# Designing a minibinder for a sulfur carrier protein

The target is the molybdopterin synthase sulfur carrier subunit from Gammaproteobacteria.

Target sequence: MIRVLFFAKLRESLGQSEYQAEVAESPLTVAALRECILNARPDWRELLCAPNVIVACNQEVVGLESRVSDGDEVAFYPPVTGG

Starting binder: SILDFLAGEELSKKELRRIYKFLIRKMEALGEEKYDDFLYELKSLSLALQSQPPDNKVAIRNNLRRFINLVGKFGKENPRIVEVLAEVAREVLQ

Predicted starting complex, target first:
Amino acid sequence: MIRVLFFAKLRESLGQSEYQAEVAESPLTVAALRECILNARPDWRELLCAPNVIVACNQEVVGLESRVSDGDEVAFYPPVTGG
Amino acid sequence: SILDFLAGEELSKKELRRIYKFLIRKMEALGEEKYDDFLYELKSLSLALQSQPPDNKVAIRNNLRRFINLVGKFGKENPRIVEVLAEVAREVLQ
């Protein structure tokens, strides 16, 4: 299981702060994890795939190509803009 | 108090991020559900901090102000938060 957290406007727009992702393979890329989530919740695609969404693994900002493992905590955070 | 001390410090992004990281780690290690709301809010602050460049001193100072308010809010009912923060601050700011 990977614990997925949503913050700020993502939490508000998705309607929940957390999602428990059951993954068939570990490790997997953040991109693969996101597709796993979107397979279960296709209505979330526009929000989770929005440009400039920040992803963190265990409180470290990572990229879509970064690998995450079973037991990790992965957060999706919209970027704070200056304006 | 530790909160008054931190409010008077000119903390760098790196220093503040280390405080948040170690505080999250230590509070999670306690394994008690009563800290879950605090930890959720602190993780939000940590990610907000990481989105700021280190030379944006206003944003870093505002993030610290929000942190101090968060600890003040939760620390009244959960004094362990303040105790662990004092421990972490000593480790990071030596």

All structures and binding outcomes described here come from computation, not from measurement.

## The helix facing target Phe7 and Gln59

Step 1. Binder Tyr40 hydrogen-bonds to the backbone of target Phe6 and rests against Phe7, Arg11 and Ser17. What happens on mutating tyrosine 40 to glutamine?

Prediction: The variant ranks far worse than the start, which remains the running best. No reliable binding arrangement emerges, perhaps because glutamine lacks the ring's broad packing surface.

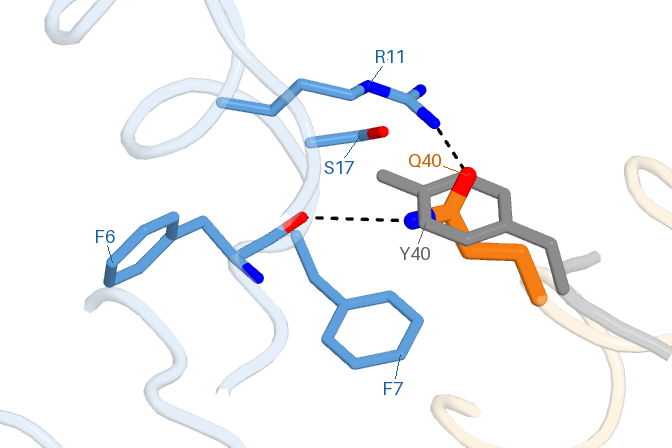
Tyrosine 40 to glutamine, with the old side chain gray, the new one orange, and target Phe6, Phe7, Arg11 and Ser17 blue. Each close-up shows one of several predicted models, with close polar atoms joined by dashes; a bond that most other predictions lack is treated as absent in the text.

Step 2. What about lysine 43 to arginine with glutamine 50 to histidine? Binder Lys43 forms a salt bridge with target Glu73, touches Phe7 and Gln59, and lies near the like-charged Arg3. Binder Gln50 hydrogen-bonds to the target's Gln59 backbone and touches Val61.

Prediction: A large predicted loss. The complex is too uncertain to interpret, and neither mutation can be blamed alone.

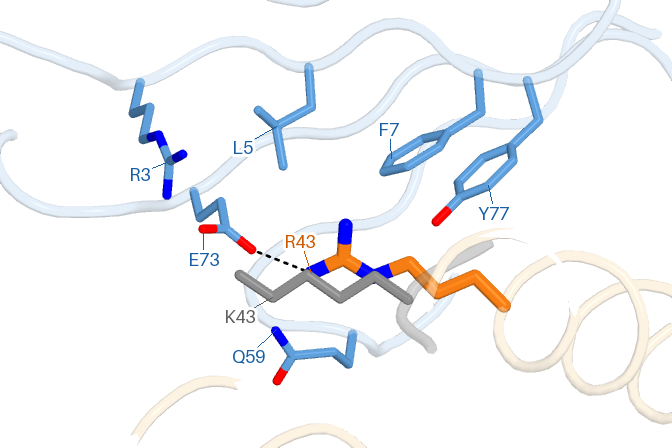
Lysine 43 to arginine, near target Arg3, Phe7, Gln59 and Glu73.

Step 3. Binder Leu47 lies against target Phe7 and Tyr77. How does leucine 47 to phenylalanine fare?

Prediction: It underperforms badly in silico, with no dependable placement on the target. The rigid ring may fit poorly among these neighbors.

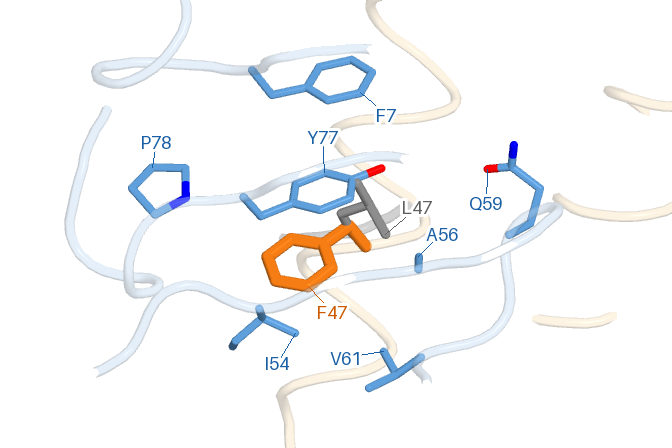
Leucine 47 to phenylalanine, near target Phe7, Ala56 and Tyr77.

Step 4. What follows from tyrosine 40 to phenylalanine, which removes the hydroxyl that bonds to the target's Phe6 backbone?

Prediction: The design ranks worse. The ring still meets target Phe7, Arg11 and Ser17, so the missing hydrogen bond is the likely cost.

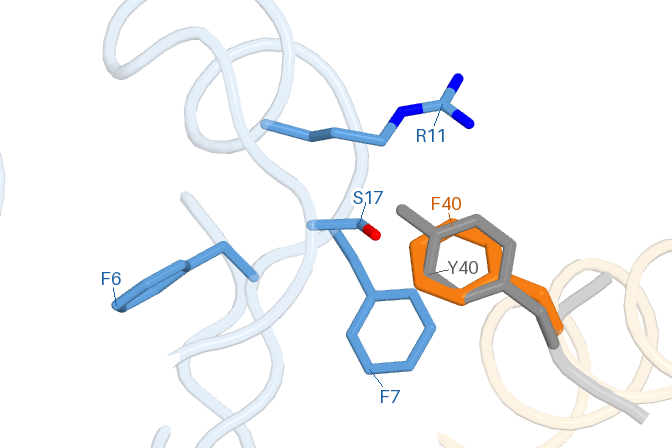
Tyrosine 40 to phenylalanine, beside target Phe6, Phe7, Arg11 and Ser17.

Step 5. How does leucine 47 to tyrosine combine with glutamine 50 to isoleucine? The leucine contacts target Phe7 and Tyr77, the glutamine target Gln59 and Val61.

Prediction: The ranking is about level, and the start stays the running best. Binder Tyr47 keeps leucine's partners, adds target Ala56, Gln59 and Ala75, and hydrogen-bonds to Glu73, so a ring can fit in this setting. Binder Ile50 touches target Gln59 without the backbone bond, while binder Ile24 and Lys43 lose that residue. Gains and losses may cancel.

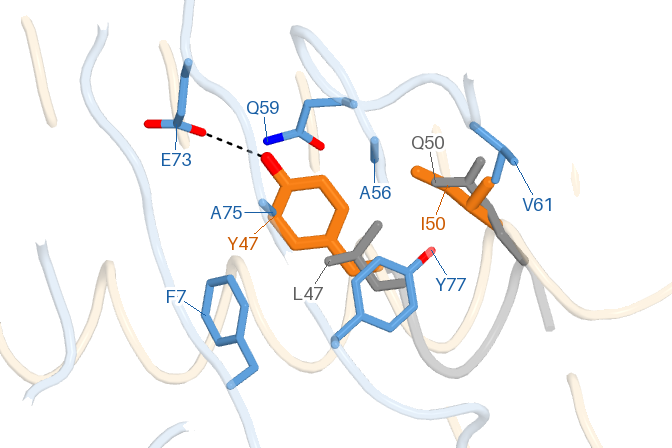
Leucine 47 to tyrosine and glutamine 50 to isoleucine, with target Phe7, Gln59, Glu73 and Tyr77.

Step 6. Binder Ser44 sits against target Phe7. What does serine 44 to arginine do?

Prediction: It is predicted to impair binding severely, and no trustworthy complex results. There is probably too little room for a long, charged side chain.

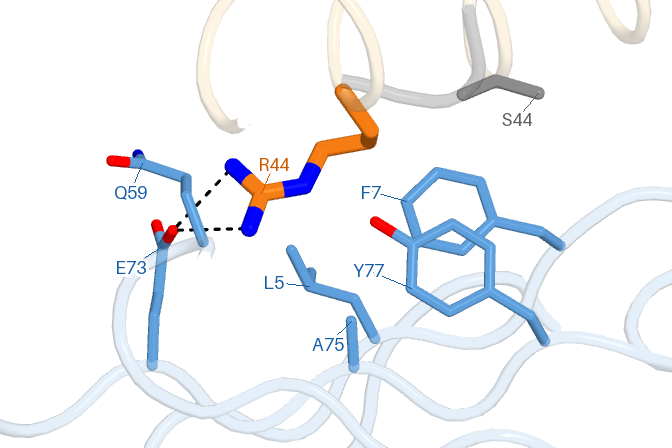
Serine 44 to arginine, near target Phe7, Glu73 and Tyr77.

## The two ends of the contact helix

Step 7. Binder Ser51 only grazes target Ile54. What comes of serine 51 to valine?

Prediction: It outperforms the start in silico and becomes the running best. Val51 nestles against target Ile54 and Val80, and binder Leu47 now also reaches target Ala56 and Gln59. A nonpolar side chain likely suits this hydrophobic patch better than a hydroxyl.

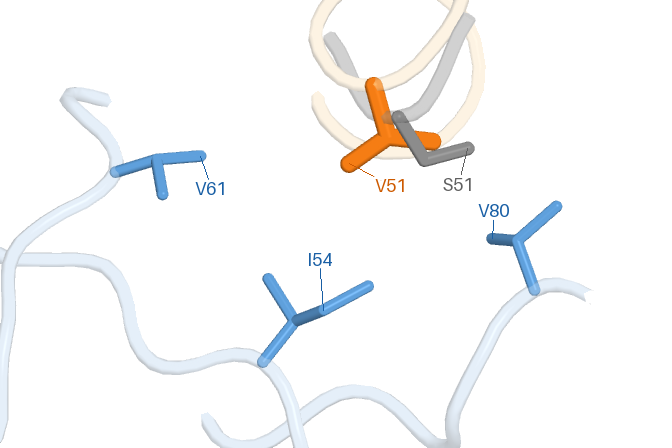
Serine 51 to valine, with target Ile54, Val61 and Val80.

Step 8. With Val51 carried forward, what about tyrosine 40 to tryptophan? The tyrosine still bonds to the target's Phe6 backbone and touches Phe7, Arg11 and Ser17.

Prediction: It ranks far worse. Trp40 keeps the packing and adds target Leu5 but loses the hydrogen bond, and binder Leu47 loses target Ala56 and Gln59. The larger ring may shift the helix.

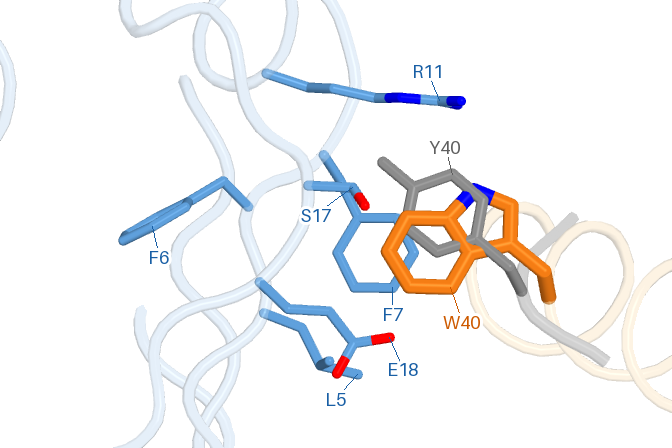
Tyrosine 40 to tryptophan, near target Leu5, Phe6, Phe7 and Arg11.

## The loops and the side facing target Glu60

Step 9. Binder Ser12 lies in a loop with no lasting target contact. What is the effect of serine 12 to threonine?

Prediction: Essentially none, and the mutation is not kept. Thr12 likewise has no stable target partner.

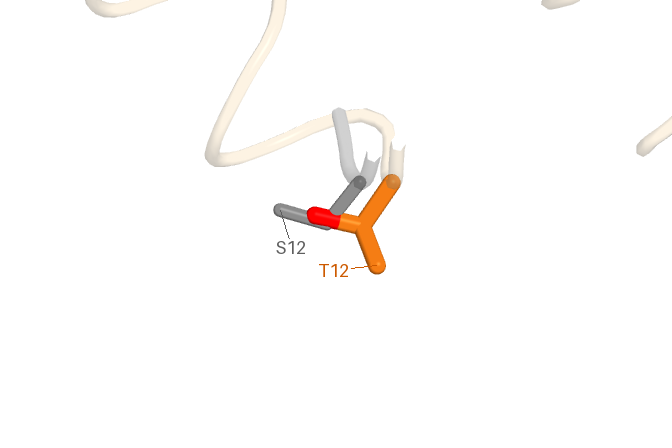
Serine 12 to threonine, with no target residue close enough to draw.

Step 10. Binder Arg17 forms a salt bridge with target Glu60, and binder Ser44 touches target Phe7. What happens with arginine 17 to lysine plus serine 44 to isoleucine?

Prediction: The pair brings a large predicted loss and no credible docked structure. Crowding at position 44 is plausible, though this step cannot separate the mutations.

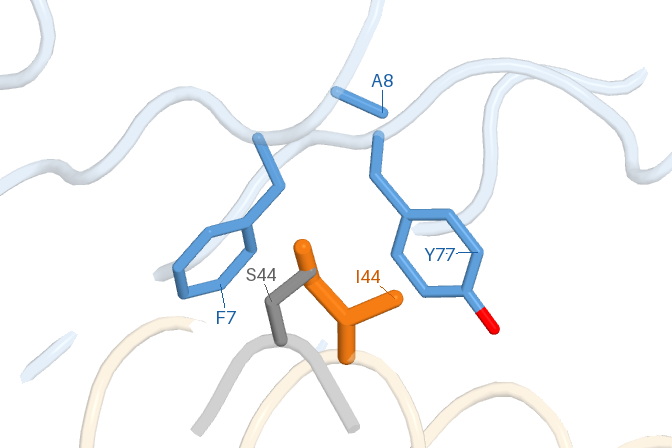
Serine 44 to isoleucine, near target Phe7, Ala8 and Tyr77.

Step 11. Binder Gln52, in a loop, brushes target Val80 and Gly83. How does glutamine 52 to serine rank?

Prediction: About even with the running best, which stands. Ser52 makes no persistent contact, suggesting that glutamine's glancing ones add little.

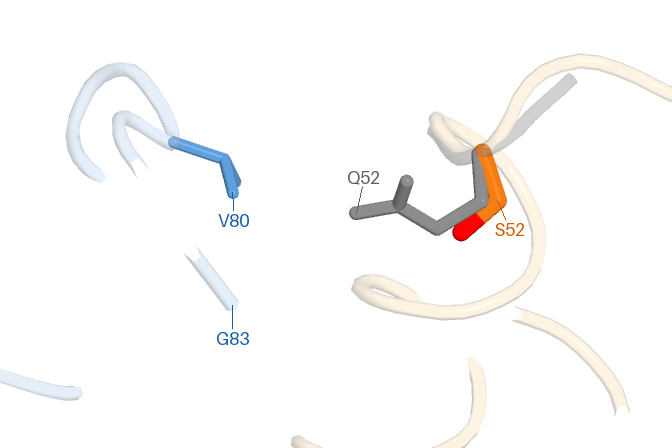
Glutamine 52 to serine, with target Val80 and Gly83.

Step 12. In the running best, binder Lys21 only skims target Glu60, as binder Ser46 does target Gln59. What about lysine 21 to arginine with serine 46 to asparagine?

Prediction: The ranking hardly moves, and neither is kept. Arg21 remains marginal, while Asn46 hydrogen-bonds to target Gln59. That bond may merely replace one with water.

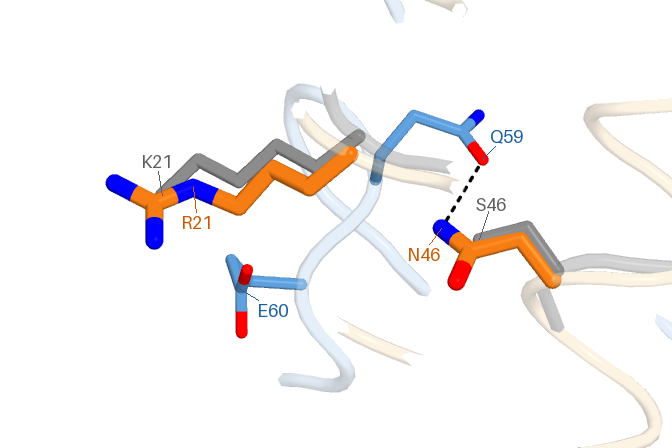
Serine 46 to asparagine and lysine 21 to arginine, with target Gln59 and Glu60.

Step 13. What does arginine 17 to lysine do alone, at the salt bridge to target Glu60?

Prediction: Predicted binding is about unchanged, and Arg17 stays. Lysine preserves the bridge, although binder Leu47 loses target Gln59. Either positive residue seems adequate, which points to Ile44 as the trouble in step 10.

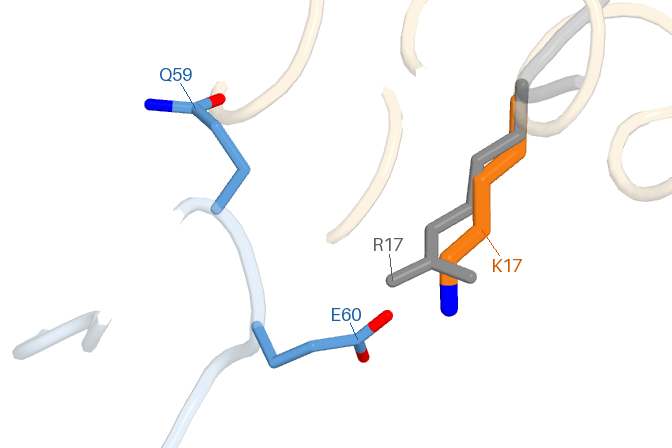
Arginine 17 to lysine, with target Gln59 and Glu60.

## Around target Phe7 and Tyr77

Step 14. Binder Leu45 has no consistent target contact, whereas Leu47 meets target Phe7, Ala56, Gln59 and Tyr77. How do leucine 45 to phenylalanine and leucine 47 to isoleucine fare together?

Prediction: A predicted gain, and both join the running best. Phe45 stays out of the interface, Ile47 keeps all of leucine's partners except target Gln59, and binder Val51 loses target Val80. These contacts do not explain the gain, and neither mutation can claim it alone.

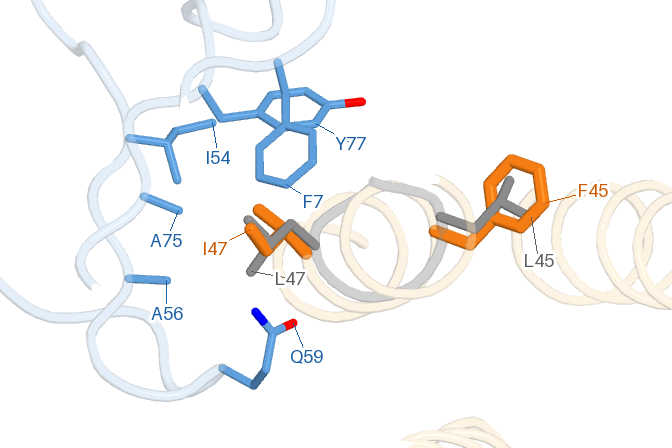
Leucine 47 to isoleucine and leucine 45 to phenylalanine, with target Phe7, Ala56, Gln59 and Tyr77.

Step 15. What results from serine 44 to glycine, which removes the side chain resting on target Phe7?

Prediction: It is predicted to improve binding and is carried forward. Gly44 makes only light contact with target Phe7 and Tyr77, and binder Val51 regains target Val80. Glycine usually destabilizes helices, but here the extra room may let the helix settle against the target's rings.

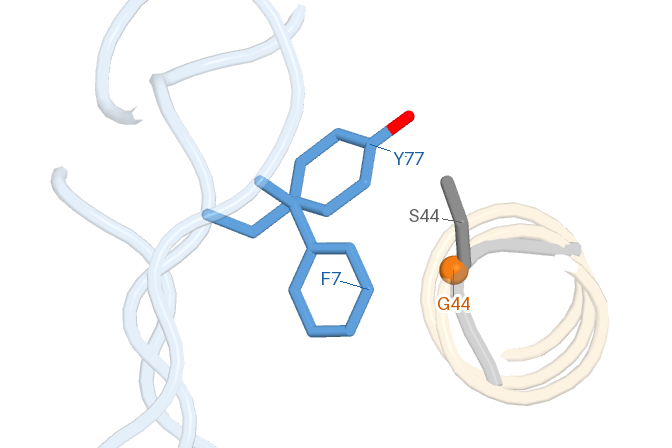
Serine 44 to glycine, with target Phe7 and Tyr77.

Step 16. And glycine 44 to isoleucine, where the binder now just grazes target Phe7 and Tyr77?

Prediction: This ranks far worse, so Gly44 stays. Ile44 presses on target Phe7, and binder Ile47 adds target Val61. Binder Tyr40 loses target Ser17 and moves its backbone hydrogen bond from target Phe6 to Ala8, suggesting that the bulk displaces the helix.

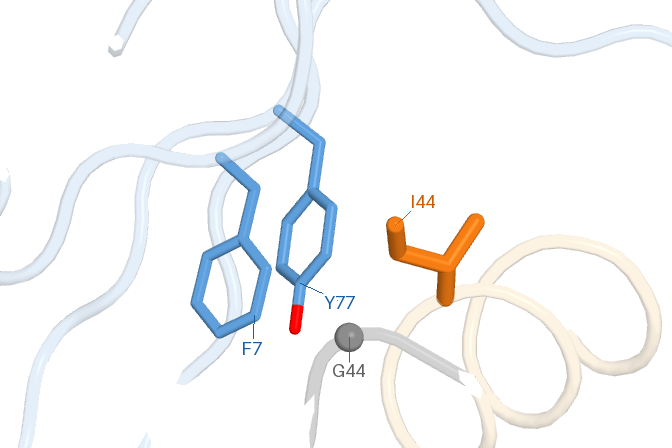
Glycine 44 to isoleucine, with target Phe7 and Tyr77.

Step 17. In the running best, binder Tyr40 bonds to the target's Phe6 backbone and touches Phe7 and Ser17. What does tyrosine 40 to valine bring?

Prediction: It underperforms heavily in silico and is dropped. Val40 reaches only target Phe7, which binder Lys43 no longer touches. Valine cannot supply the hydrogen bond and is probably too short to cover the site.

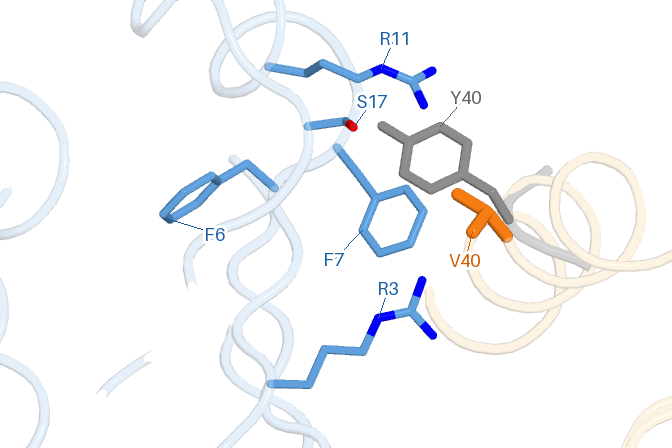
Tyrosine 40 to valine, near target Phe6, Phe7 and Ser17.

## The whole interface

The best design overall ranks far better than the start. It carries serine 44 to glycine, leucine 45 to phenylalanine, leucine 47 to isoleucine and serine 51 to valine.

Final binder: SILDFLAGEELSKKELRRIYKFLIRKMEALGEEKYDDFLYELKGFSIALQVQPPDNKVAIRNNLRRFINLVGKFGKENPRIVEVLAEVAREVLQ

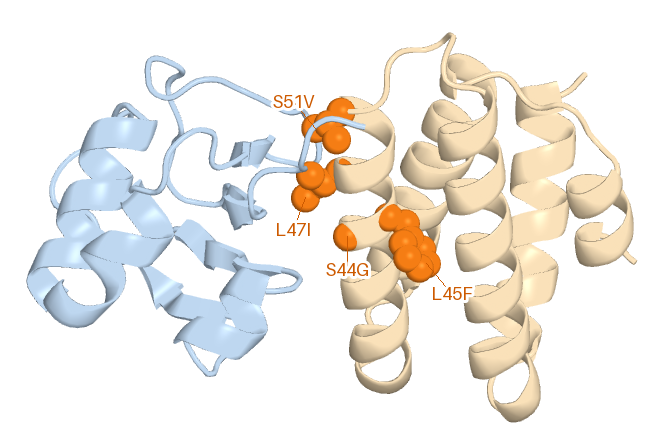
The final complex, with the target pale blue, the binder pale orange, and side chains that differ from the start as orange spheres.

What does this target want from a binder? The predictions favor a helix lying close against target Phe7 and Tyr77. Binder position 40 does best as tyrosine, which offers both a ring and a hydrogen bond to the target backbone. Position 44 does best with minimal bulk, and position 51 with a small hydrophobic side chain facing target Ile54 and Val80. Between them, binder Ile47 covers target Phe7, Ala56 and Tyr77, although its advantage is seen only together with binder Phe45.

Polar contacts flank this core. Binder Lys43 pairs with target Glu73, binder Gln50 bonds to the backbone of target Gln59 and Val61, and binder positions 17 and 21 offer positive charge to target Glu60, apparently as either lysine or arginine.

The predictions argue against replacing binder Tyr40, enlarging position 44, placing phenylalanine alone at 47, or combining Arg43 with His50. Extra contacts do not by themselves earn a better rank, particularly when a hydrogen bond to the target backbone is lost in exchange.